# A nanobody against a UPF0033 domain-containing protein

The starting design is a 119-residue nanobody modelled against a helix and neighbouring strand of a UPF0033 domain-containing protein.

Target: MAEQKVDVKGETCPVPLVEARKALRKAAPGDIVEIEGTHPASKKEIPMAVEALGLELVDIQEKNGVWTIKIRK

Starting design: QVKLEESGGGLVQAGRSLRLSCAASEHTDNLYIMGWFRQAPGKERESVAVIRSPLDRTSYADSVKGRFTISRDNAKKTLYLQMNSLKPEDTAVYYCAARRYGSREFDSWGQGTQVTVSS

This is the structural model for those sequences.
């Protein structure tokens, strides 16, 4: 099981979502994609996109304005 | 675990309204499902209302549909239950609960707040 980390801190839409989709496309089934960012709108958009893809959200955290979203392919 | 603390309970006449609040120790959009449960004396705890992230889809027990509204404010880290047209059968201890992403069950619970509806 591999893990891919995506750093989109400081980026605004559409970049965080685009990078999340790219990482998910490259990931093998069962892999973890972890996305780290700061844009509030993307913190809502990424989980919505993950749900639409039928993929599992494993964890969402936020500390000091930096959020992390973990997704299982 | 998220810490949850309810407030807003009390004694109220039938037909009146109360709003319950639940303060969470983290932003509510981190949580997969939040909900309100209640337990009357001698009865089992029952689900009253739930709200599911990320689309804020809501579900209600049949006995409260049209009278109760669940909502949340992510910035304030707070879950709400607006209770209108209260009836004596709504008398119970009301609990706030949360289920994190990745969890199989509601894994965080408040201590409860008493709601008593007099006729």

Numbering runs sequentially along each chain. In the binder's CDR1, Asp29 forms a salt bridge with target Lys43, while Asn30 hydrogen-bonds to that lysine and touches Ile60 and Gln61. In CDR2, Pro54 rests on the helix at Pro47 and Met48, with Leu55 also against Met48. In CDR3, Arg100 pairs with target Asp59 and hydrogen-bonds to Ile60's backbone, and Tyr101 lies on Leu57 and Ile60.

All structures and changes in binding here come from computation, not experiment. Each variant is built on and compared with the working design, the best so far. Replacements always refer to the binder.

## CDR3 and the flanks of the other loops

What does Y101N do in CDR3?

Prediction: The model finds binding far less likely. Tyrosine covered target Leu57 and Ile60, whereas asparagine yields no reliable pose. A small polar amide is probably poor cover for these hydrophobic side chains.

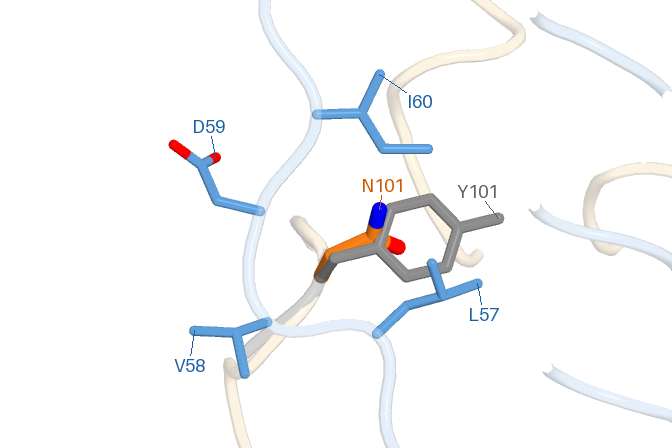
Y101N laid onto the earlier pose near target Leu57 to Ile60, with the old side chain gray, the new orange and target residues blue. In every panel, a dashed line is a polar contact in that particular model; the text follows the consensus of the predictions, so the two can differ.

How does Y32K fare in CDR1?

Prediction: This variant is more likely to bind, by the model, and becomes the working design. Neither the aromatic ring nor the positively charged lysine holds a steady target contact, so the contacts leave the gain unexplained.

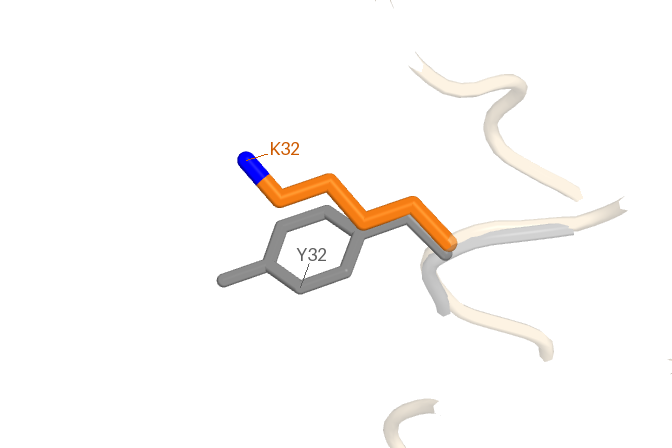
Y32K, with no target residue close enough to draw.

What about I33E/S53G, in CDR1 and CDR2?

Prediction: Modelled binding becomes more likely, and both replacements are kept. Position 33 has no lasting target contact either way, and glycine gives up serine's faint touch on target Glu51. Binder Asp29 gains a salt bridge with target Lys44, perhaps through a loop adjustment, but neither replacement can be credited alone.

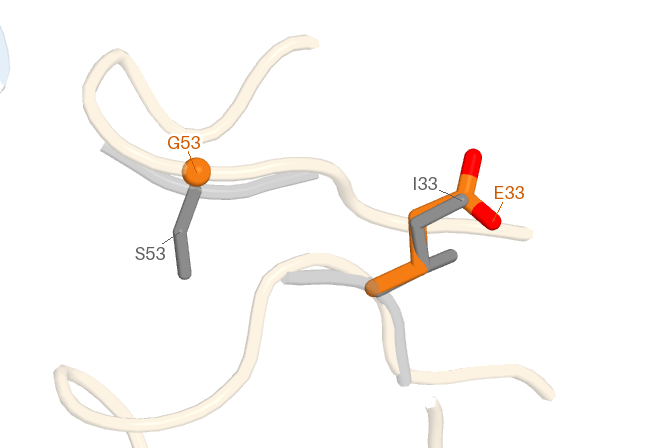
I33E/S53G, with no target residue near enough to show.

## Helix and strand contacts

How does CDR2 take L55P?

Prediction: The model rates it less likely to bind. Proline still touches target Met48, but binder Pro54 shifts from target Glu51 toward Lys44, and binder Asp29 trades its Lys44 salt bridge for packing on Lys43. A second consecutive proline may constrain the loop awkwardly.

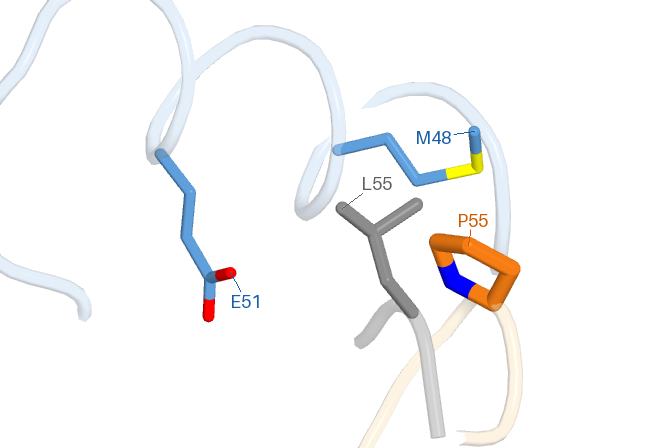
L55P beside target Met48 and Glu51.

What happens with Y101W?

Prediction: Binding is much less likely in the model. Tryptophan touches target Leu57, Asp59 and Ile60, as tyrosine does in the working design, and binder Asp29 even adds a salt bridge with target Lys43. These contacts do not explain the drop, though the larger ring may fit less well.

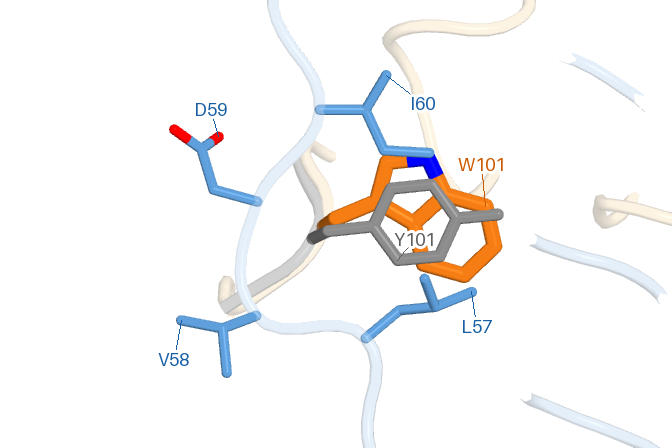
Y101W against target Leu57, Val58, Asp59 and Ile60.

And P54F/Y101F together?

Prediction: The computed chance of binding falls sharply. Proline sat on target Pro47, Met48 and Glu51, and tyrosine on the strand, but now no dependable pose emerges. Added bulk at 54 and the missing hydroxyl at 101 cannot be separated here.

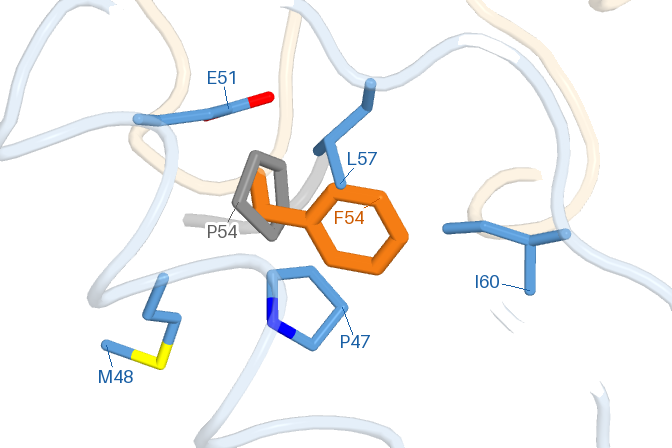
P54F near target Pro47, Met48, Glu51, Leu57 and Ile60.

## CDR3 and CDR1 along the strand

What follows from G102L?

Prediction: By the model, the variant is less likely to bind. Glycine made a backbone-to-backbone hydrogen bond with target Val58. Leucine instead leans on Val58 and Asp59, and binder Arg100 loses its bond to Ile60's backbone. A side chain here seems to hinder close approach to the strand.

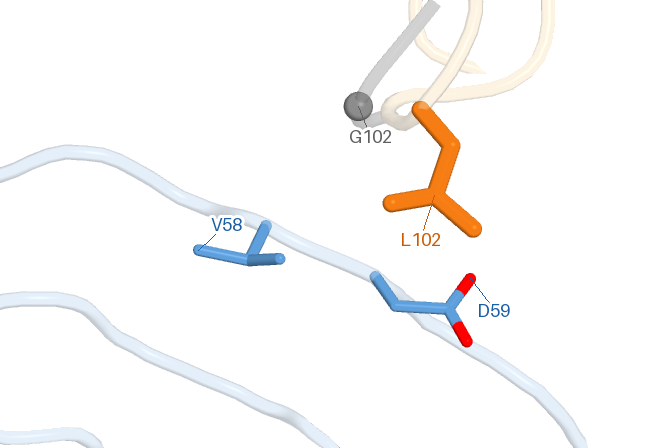
G102L beside target Val58 and Asp59.

How does N30H/Y101W compare?

Prediction: It is far less likely to bind, according to the model. With no trustworthy pose, neither asparagine's hydrogen bond to target Lys43 nor tyrosine's strand packing has a clear substitute. Y101W alone was already very costly, so histidine's effect is unknown.

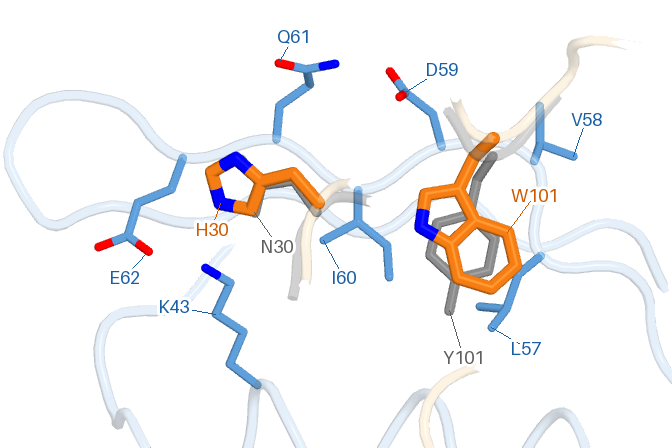
N30H/Y101W with target Lys43 and Leu57 through Glu62.

What comes of R100W/Y101E?

Prediction: Modelled binding becomes much less likely. Arginine's pairing with target Asp59 and tyrosine's cover of Leu57 and Ile60 give way to an uncertain pose. Removing a positive charge and adding a negative one near Asp59 is plausibly unfavorable, though each replacement's share is unclear.

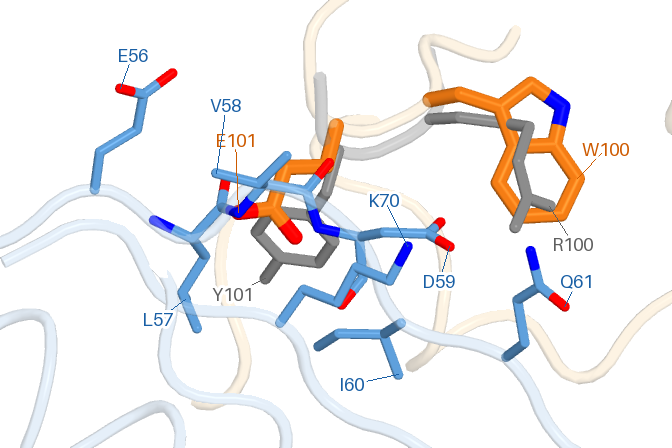
R100W/Y101E laid onto the earlier pose, near target Glu56 through Gln61 and Lys70.

## Across the helix and strand

What does L55F do in CDR2?

Prediction: The model considers this variant more likely to bind, making it the working design. Leucine touched only target Met48, while phenylalanine also reaches Glu51. Its broad ring probably covers more helix, and aromatic rings generally sit well against methionine.

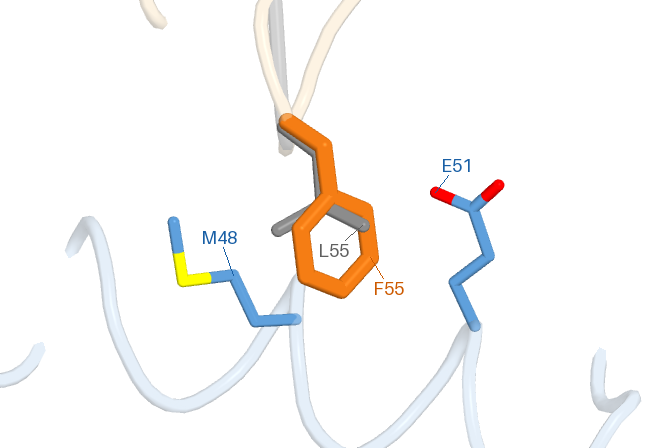
L55F beside target Met48 and Glu51.

How about Y101I?

Prediction: The likelihood of binding drops steeply in the model. Tyrosine spanned target Leu57, Asp59 and Ile60, but isoleucine produces no convincing pose. Together with the asparagine and tryptophan results, this suggests that shape matters here beyond hydrophobicity.

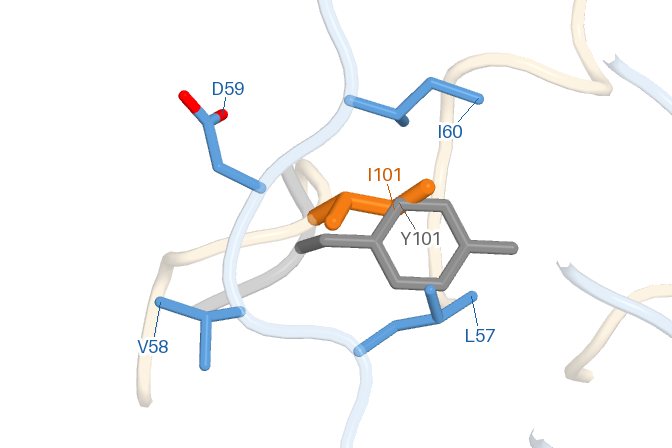
Y101I near target Leu57, Val58, Asp59 and Ile60.

What is the effect of N30R in CDR1?

Prediction: Binding is computed to be far less likely. Asparagine hydrogen-bonded to target Lys43 while nestling against Ile60 and Gln61, and arginine leaves the pose unresolved. It may be too long for this spot, and its charge could repel the lysine.

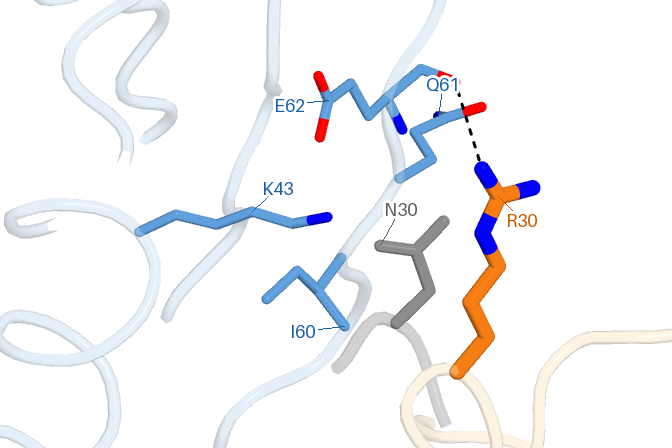
N30R among target Lys43, Ile60, Gln61 and Glu62.

## The CDR2 loop and its neighbours

What does G53I change?

Prediction: The variant is much less likely to bind, by the model. Glycine only grazed target Glu51, yet isoleucine gives no reliable pose. A branched side chain may disturb the loop carrying binder Pro54 and Phe55.

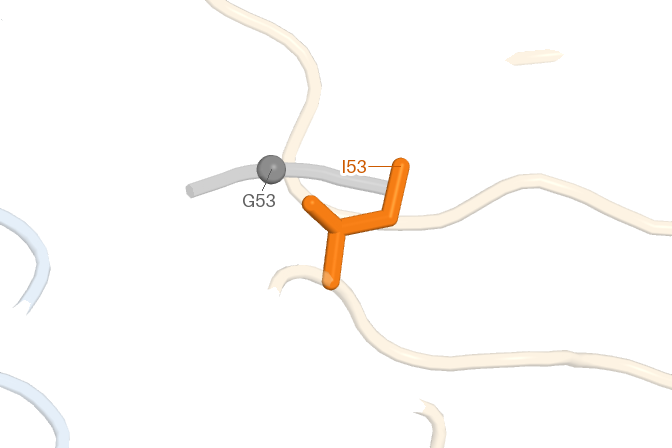
G53I, with no target residue within drawing range.

And G53R at the same position?

Prediction: The model makes binding less likely. Arginine merely brushes target Lys44 and Glu51. Binder Lys32 gains a salt bridge with Glu51, but binder Pro54 loses its backbone hydrogen bond to Lys44, and Asn30 leaves target Gln61. Bulk at 53 again seems to unsettle neighbouring contacts.

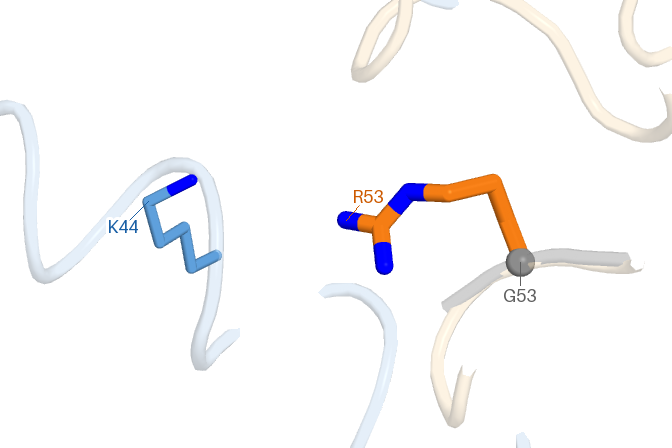
G53R near target Lys44.

How does K32L/F55L fare?

Prediction: The pair is less likely to bind in the model. Position 32 still has no steady target contact, while leucine at 55 keeps target Met48 but loses Glu51. Undoing L55F probably contributes, and the effect of K32L is not isolated.

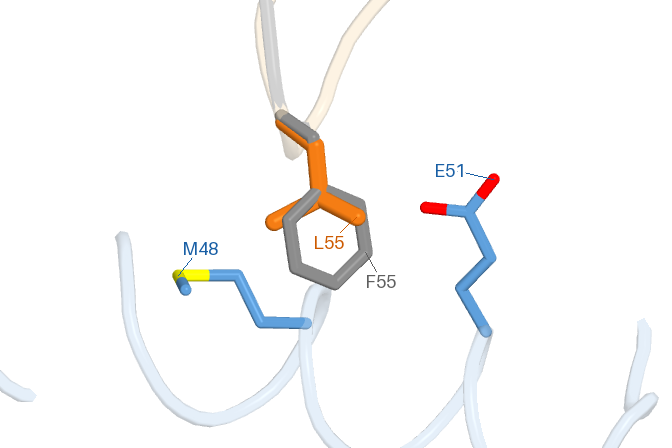
F55L beside target Met48 and Glu51.

What does P54F do alone?

Prediction: Binding becomes far less likely, by the model. Phenylalanine touches target Lys44, Pro47, Met48 and Ile60, but lacks proline's backbone hydrogen bond to Lys44 and its Glu51 contact. Binder Phe55 and Arg57 also lose Glu51, suggesting that the larger ring displaces CDR2.

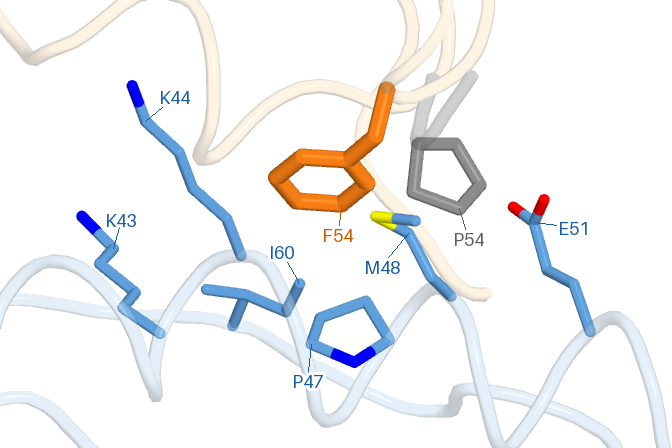
P54F among target Lys43, Lys44, Pro47, Met48, Glu51 and Ile60.

What happens with R100I in CDR3?

Prediction: The modelled likelihood of binding goes down. Arginine formed a salt bridge with target Asp59 and a hydrogen bond to Ile60's backbone. Short, uncharged isoleucine can supply neither and makes no steady contact, which probably explains the loss.

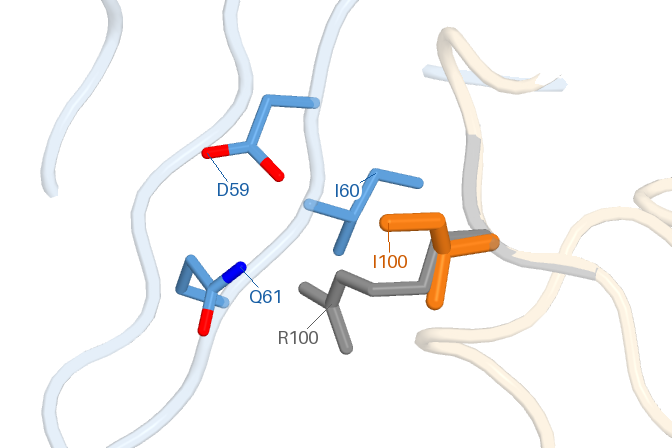
R100I near target Asp59, Ile60 and Gln61.

## What this target wants

The best design carries Y32K/I33E/S53G/L55F and is, by the model, far more likely to bind than the start, with a confidently predicted interface.

Final design: QVKLEESGGGLVQAGRSLRLSCAASEHTDNLKEMGWFRQAPGKERESVAVIRGPFDRTSYADSVKGRFTISRDNAKKTLYLQMNSLKPEDTAVYYCAARRYGSREFDSWGQGTQVTVSS

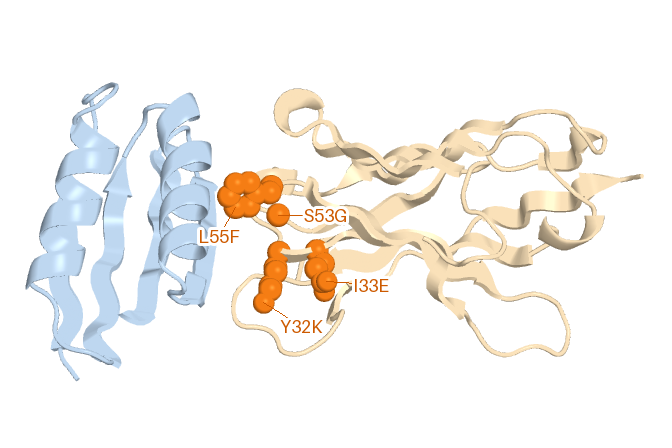
The final complex, with the target pale blue, the binder pale orange and side chains that differ from the start as orange spheres.

Along the strand, the predictions favor Arg100 for its charge pairing with target Asp59, Tyr101 over Leu57 and Ile60, and Gly102 for backbone bonding to Val58. Every variant lacking Tyr101 fares far worse. In CDR1, they favor the short, neutral Asn30 beside target Lys43.

On the helix, they favor compact Pro54 and aromatic Phe55 over target Met48 and Glu51. Complementary charges accompany these, with binder Asp29 and Asp56 meeting Lys44 and binder Arg57 meeting Glu51, though none was replaced to test its value. Lys32, and Glu33 with Gly53, are favored despite little direct contact.

The predictions argue against bulk at binder positions 53, 54 and 102, proline at 55, arginine at 30, and giving up Arg100 or Tyr101.